# Substitutions in an antibody Fv modelled against HypC/HupF

The target was HypC/HupF, a small bacterial chaperone involved in hydrogenase assembly.

Target sequence: MCLAIPAKLIRVDEQMGTVDVDGIRRDVSLLLLQDAKIGDYLIVHAGFAIHSVDEAEALASLQLLRQMAALPEAQKP

Its site spanned several strands and adjoining loops, with both hydrophobic and charged side chains.

Starting antibody Fv: VH: QVQLVQSGAEVKKPGSSVKVSCKASGYTSTDQVISWVRQAPGQGLEYLGIIAIEYDKTNYNEKFKGRVTITADKSTSTAYMELSSLRSEDTAVYYCARNGAYDLFTSDFMEVWGQGTMVTVSS VL: DVVMTQSPLSLPVTLGQPASISCRSSQSVQFSEGKSYLYWFQQRPGQSPRRLIYEASNRSSGVPDRFSGSGSGTDFTLKISRVEAEDVGVYYCMQAKHFPPTFGQGTKLEIK

This is the structural model for those sequences.
């Protein structure tokens, strides 16, 4: 099981959007998640936003990923 | 090496329905994104719709909305396309195609194609 | 729907010579990363389509480097630097920035 990397939706243009992943901006297709709104945290797969996640869960997941990136390789889960 | 194997050719009468299957093999993940496309004899390609199998999320070309239903069986990595109220102009080869899972953010449309399923609609 | 217009529709080419196929979209297929959501497919006689190029300029795995894609926004080109006999078939461009994805009419490449 891989950790999901939540991506914050910051721009919408029809069925395309821009997400911010920890300061890095990427294009995403919204065609499989038509109710997405700016500010939502999204799970992305193969260039598609698939579903949104709760903001608290998204922020907790991002914090965990930052902590994992800061650990020596032998201590990572 | 992912392969997409589609169900066999079908001959149908106007007004009936057809359901074409598309099974991914050589790959055990259920997080596939499958597109459906058709090609009338001697003609170009026309997009029908898309499904993300793991999440059961779909979208359809509005031209076919109401007549096309795309579903999946996650346990067998199989997608299905059903087209109802068939007309003679629905005679075509129907293809499934899988998007690549190469990069989370790359829109890697239709990397691997099935062999095609000929559907003939005649009275 | 976004209209994709290919030129030429019939392309006779001498073996070993270059070939060039144009594709024009009725709307921009480019978005914020500067990427153009433009794809090229090859359909050999009697076969399923095969993707050659994704995102305007990236070759798919296993595609020979004699194939290259270029362009942005609304105007795109597929080039074959030296045509081989196996390149006979119909070539389609497709956009996927706008839903539904739409295809060009196809360009039939033949050896003359």

Because the structures were modelled, every effect on binding should be read as a prediction rather than a measurement. Each mutant was compared with the baseline, the best design up to that point. Antibody residues are labelled heavy or light, and all others belong to the target. Numbering is sequential along each chain.

## Heavy S107N

Heavy S107N, in CDR-H3, left predicted binding about the same and was not kept. Serine had made no steady contact with the target, and asparagine only grazed Ser29, Ala46, Gly47 and Phe48, apparently too lightly to matter.

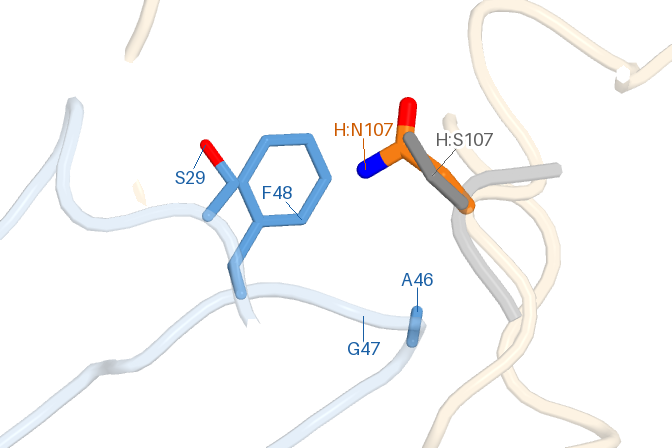
Heavy S107N is shown with the old side chain in gray, the new in orange, and target Ser29, Ala46, Gly47 and Phe48 in blue. The close-ups each come from a single predicted structure, whose polar contacts are dashed; the text counts only contacts that most of the models share.

## Light K97A

Light K97A was a poorer predicted binder and was set aside. The CDR-L3 lysine had formed a salt bridge with Asp13 and rested against Met16, whereas the mutant could not be placed confidently on the target. The loss of charge, of side-chain length or of both may have been responsible.

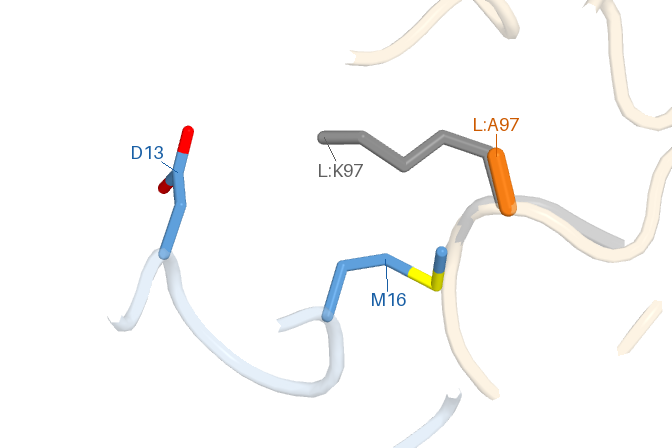
Light K97A is shown with target Asp13 and Met16.

## Light F31I

Light F31I, in CDR-L1, was predicted to diminish binding greatly and was dropped. Phenylalanine had lain against Arg11, Asp13, Met16, Gly17 and Asp27, but isoleucine yielded no reliable complex. A branched aliphatic side chain probably could not cover this surface as a flat ring did.

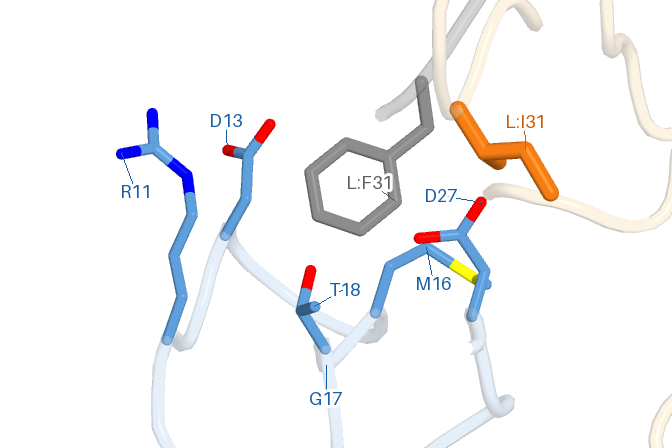
Light F31I is shown with target Arg11, Asp13, Met16, Gly17, Thr18 and Asp27.

## Heavy D31E

Predicted binding hardly changed with heavy D31E, so the baseline stood. The CDR-H1 aspartate had packed against His45 and hydrogen-bonded to it through the backbone. Glutamate also provided packing and a hydrogen bond, suggesting that its extra length added little.

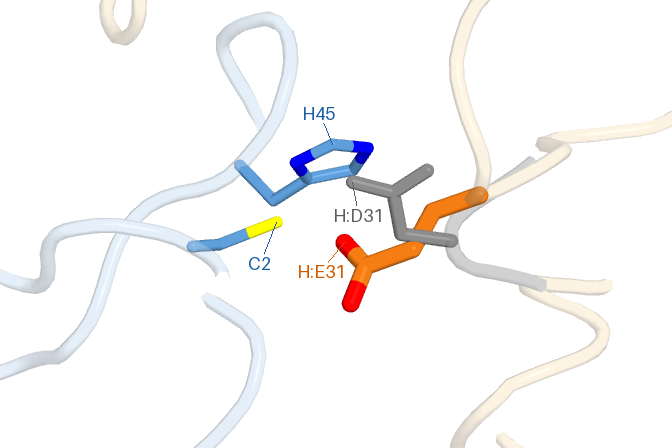
Heavy D31E is shown with target Cys2 and His45.

## Heavy S107L

Heavy S107L was a better predicted binder and became the baseline. Where serine had lacked a steady partner, leucine packed against Ser29, Gly47 and Phe48. Nearby, heavy Phe105 exchanged its contact with Val19 for one with Val28. Since the similarly sized but polar asparagine had made no difference, the gain probably came from burying nonpolar surface.

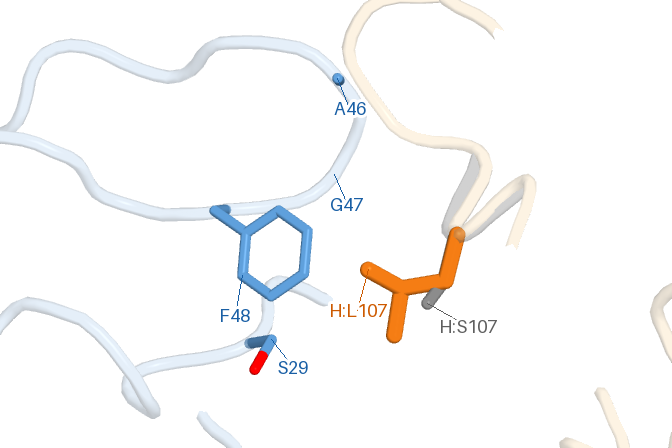
Heavy S107L is shown with target Ser29, Ala46, Gly47 and Phe48.

## Light E33R

The charge reversal light E33R had little predicted effect and was not retained. The CDR-L1 glutamate had formed a salt bridge with Arg26 and hydrogen bonds with Asp27, while arginine held no lasting contact. Light Ser32 also lost its backbone bond to Asp27. Glutamate's favorable interactions may have been offset by repulsion from the similarly charged Asp27.

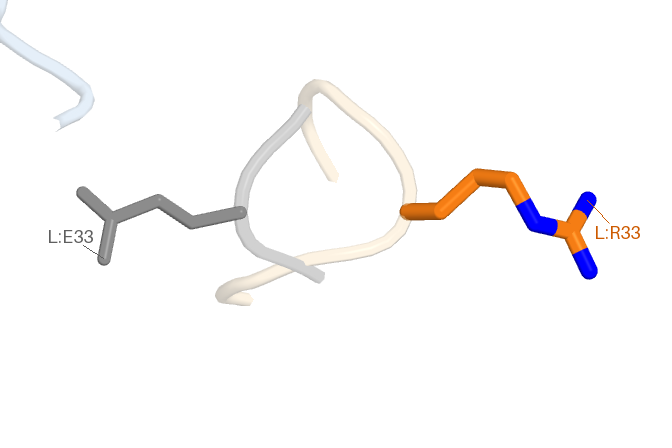
Light E33R is shown with the old binder laid onto the new pose and no target residue near enough to draw.

## Light E33D

Light E33D was a far poorer predicted binder and was discarded. Aspartate preserved the charge on a shorter side chain, yet no dependable binding arrangement emerged. Losing the Arg26 salt bridge could not alone account for this, as arginine had lost it without penalty. The contacts left the difference unexplained.

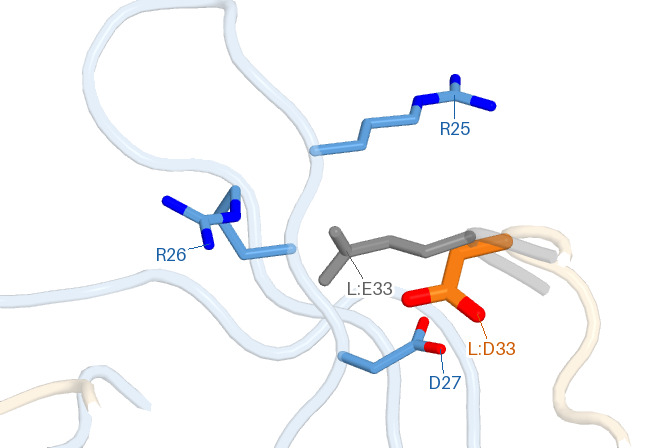
Light E33D is laid onto the earlier design's pose, beside target Arg25, Arg26 and Asp27.

## Light F31E

Light F31E was predicted to diminish binding sharply, leaving the baseline in place. The ring's packing disappeared, a negative charge sat near Asp27, and light Ser32 lost its hydrogen bonds to Thr18 and Asp27. These costs apparently outweighed gains elsewhere, including a hydrogen bond from heavy Asn59 to Gln34.

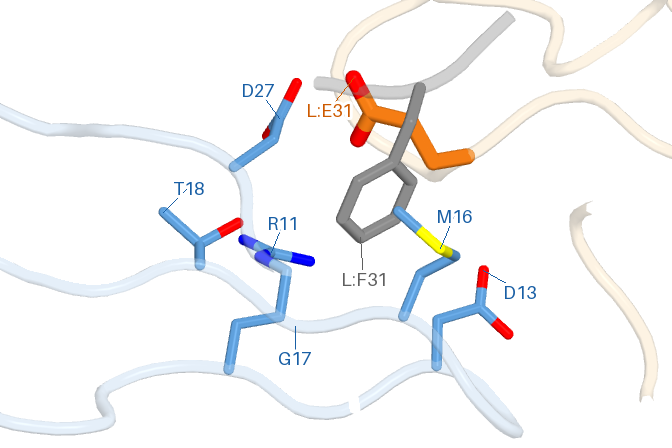
Light F31E is shown with target Arg11, Asp13, Met16, Gly17, Thr18 and Asp27.

## Heavy F105R

Heavy F105R gave a poorer predicted binder and was not kept. The CDR-H3 phenylalanine had nestled against Arg26, Val28 and Val44, whereas arginine merely brushed Arg26. The backbone hydrogen bond between heavy Leu104 and Gly47 was among the other losses. A positive charge seemed ill suited to a patch made of valines and another arginine.

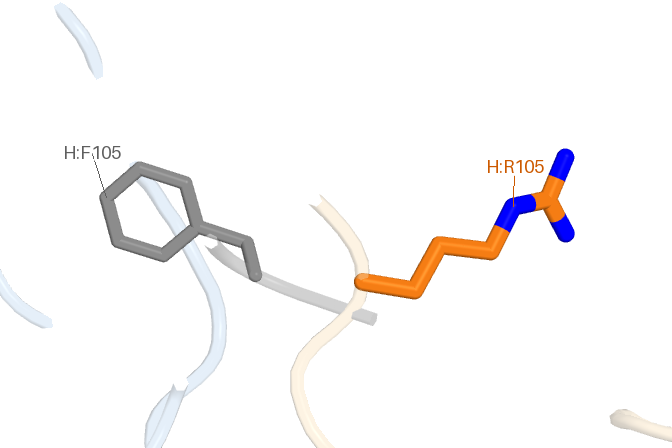
Heavy F105R is shown with the old binder laid onto the new pose and no target residue within drawing range.

## Heavy F105Y

With heavy F105Y, predicted binding stayed level and the baseline was unchanged. Tyrosine preserved the packing against Arg26, Val28 and Val44, which suggested that the ring mattered and the hydroxyl was simply tolerated.

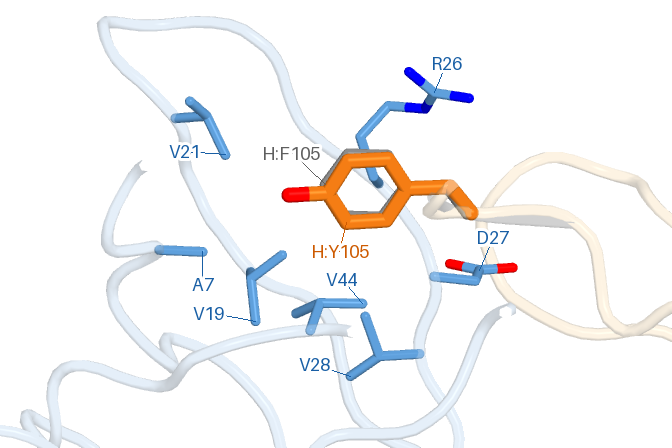
Heavy F105Y is shown among target residues including Arg26, Val28 and Val44.

## Light F31Y

Light F31Y was a comparable predicted binder and was not adopted. Tyrosine kept phenylalanine's packing except at Arg11 and added a hydrogen bond to Thr18. Meanwhile, light Ser32 lost its own bond to Thr18, and light Lys97 its salt bridge with Asp13. Set beside isoleucine and glutamate, this result pointed to a need for an aromatic ring.

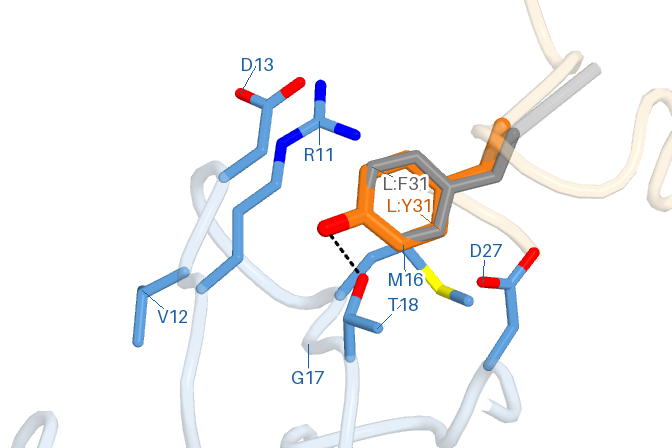
Light F31Y is shown among target residues including Asp13, Met16, Gly17, Thr18 and Asp27.

## Heavy A52S

Heavy A52S made no appreciable difference to predicted binding, and alanine remained. This CDR-H2 position seemed peripheral: alanine had only skimmed Leu32 and Ile50, and serine skimmed Leu32. New packing of heavy Val33 and heavy Ile50 against Leu32 brought no net advantage.

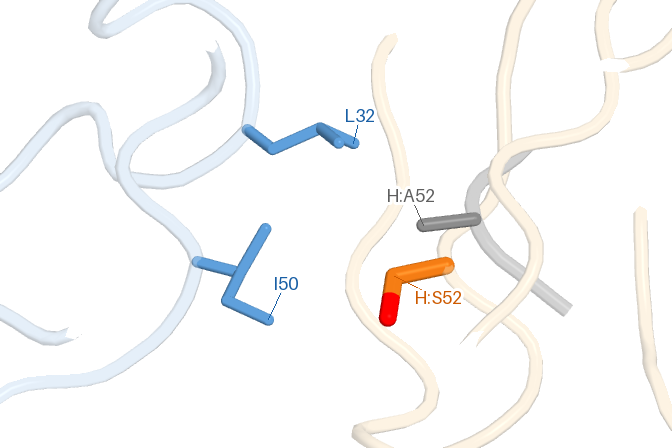
Heavy A52S is shown with target Leu32 and Ile50.

## Light F99M

Light F99M was predicted to bind about as well as the baseline and did not replace it. Methionine, like the CDR-L3 phenylalanine, lay against Gln15 and Leu31, so a flexible hydrophobic side chain appeared sufficient. Light Glu33 lost its salt bridge with Arg26, again without evident cost.

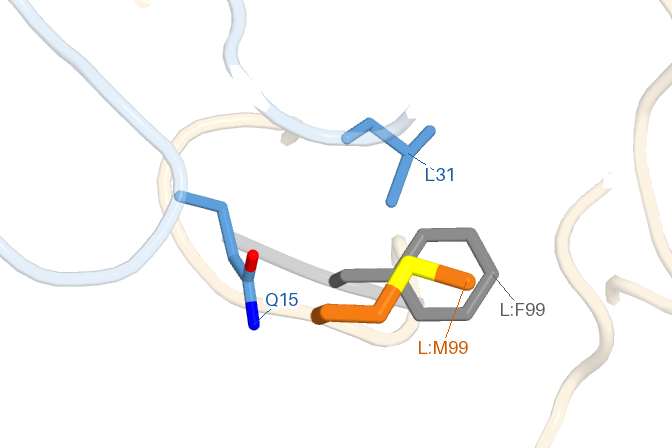
Light F99M is shown with target Gln15 and Leu31.

## Light P101L

Light P101L was predicted to boost binding and joined heavy S107L in the baseline. Neither proline nor leucine at this CDR-L3 position touched the target consistently. Elsewhere, heavy Leu104 gained a backbone hydrogen bond with Ala46, heavy Phe105 lost contact with Val28, and light Ser32 lost its bond to Thr18 and its backbone bond to Asp27. These shifts did not clearly explain the gain. Removing proline's backbone constraint may have let the loops settle differently.

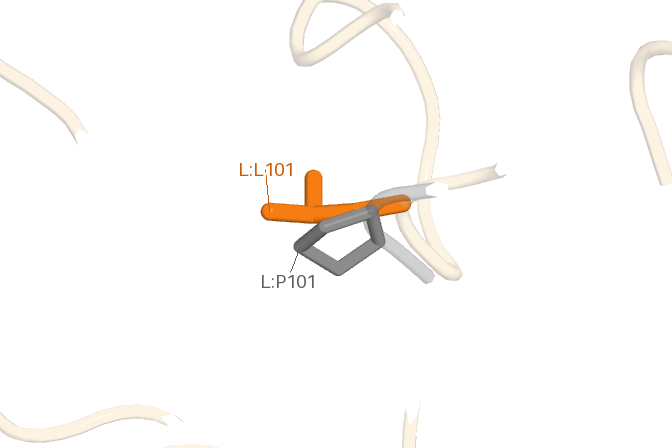
Light P101L is shown with no target residue close enough to draw.

## Heavy N59V

Heavy N59V was neutral for predicted binding and was not carried forward. The CDR-H2 asparagine's hydrogen bond to the Leu31 backbone gave way to valine packing against the same residue, while heavy Lys57 gained a bond to the Leu32 backbone. The exchanges seemed to balance.

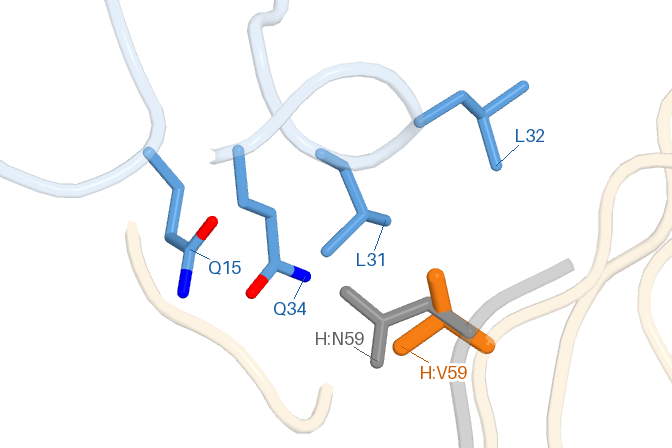
Heavy N59V is shown with target Gln15, Leu31, Leu32 and Gln34.

## Heavy V33M

No clear change in binding was predicted for heavy V33M, so valine stayed. Methionine maintained the CDR-H1 contact with Phe48 and also reached Ala46, but the smaller valine apparently supplied enough hydrophobic packing already.

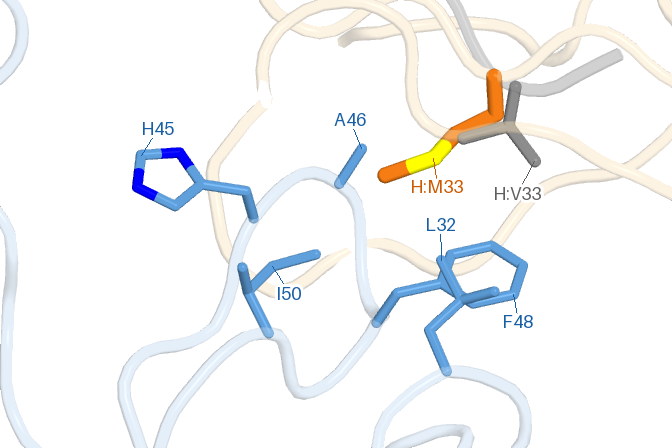
Heavy V33M is shown with target Leu32, His45, Ala46, Phe48 and Ile50.

## Heavy D31H

Heavy D31H was a similar predicted binder and was not retained. In this baseline, aspartate only packed against His45, and histidine did so while adding a backbone hydrogen bond. As with glutamate, the identity of the side chain seemed to matter little.

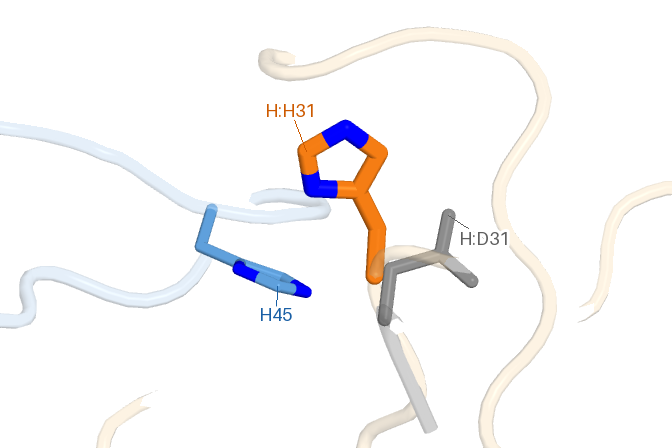
Heavy D31H is shown with target His45.

## Heavy S107L + light P101L

The best design overall carried heavy S107L + light P101L. It was a far better predicted binder than the starting Fv, although its interface was modelled with only moderate confidence.

Final sequence: VH: QVQLVQSGAEVKKPGSSVKVSCKASGYTSTDQVISWVRQAPGQGLEYLGIIAIEYDKTNYNEKFKGRVTITADKSTSTAYMELSSLRSEDTAVYYCARNGAYDLFTLDFMEVWGQGTMVTVSS VL: DVVMTQSPLSLPVTLGQPASISCRSSQSVQFSEGKSYLYWFQQRPGQSPRRLIYEASNRSSGVPDRFSGSGSGTDFTLKISRVEAEDVGVYYCMQAKHFPLTFGQGTKLEIK

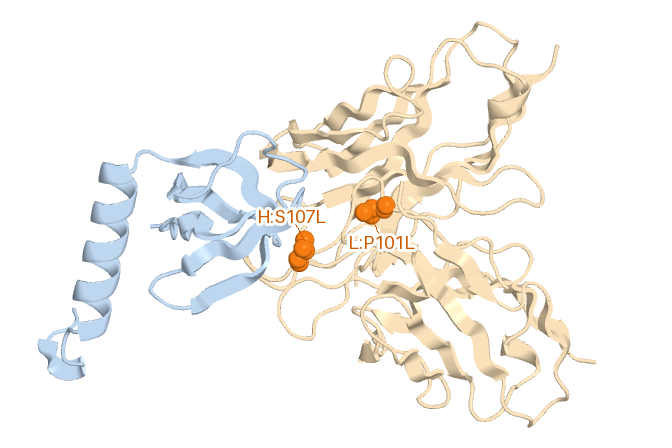
The whole complex is shown with the target in pale blue, the binder in pale orange, and the side chains of heavy S107L + light P101L as orange spheres.

On the heavy chain, the predictions favored a hydrophobic CDR-H3. This meant leucine at heavy 107 against Met16, Ser29, Gly47 and Phe48, and an aromatic ring at heavy 105 beside Arg26 and Val44. Heavy Leu104 supplied backbone hydrogen bonds to Ala46 and Gly47, while heavy Val33, heavy Ile50 and heavy Phe109 also gathered around Phe48.

On the light chain, they favored phenylalanine or tyrosine at light 31, lysine at light 97 near Asp13 and Met16, and leucine over proline at light 101, probably for an indirect reason. Heavy 31, 33, 52 and 59 and light 99 tolerated the alternatives tried without benefiting from them. The choices predicted to diminish binding, and therefore to be avoided, were isoleucine or glutamate at light 31, arginine at heavy 105, alanine at light 97, and the seemingly conservative aspartate at light 33.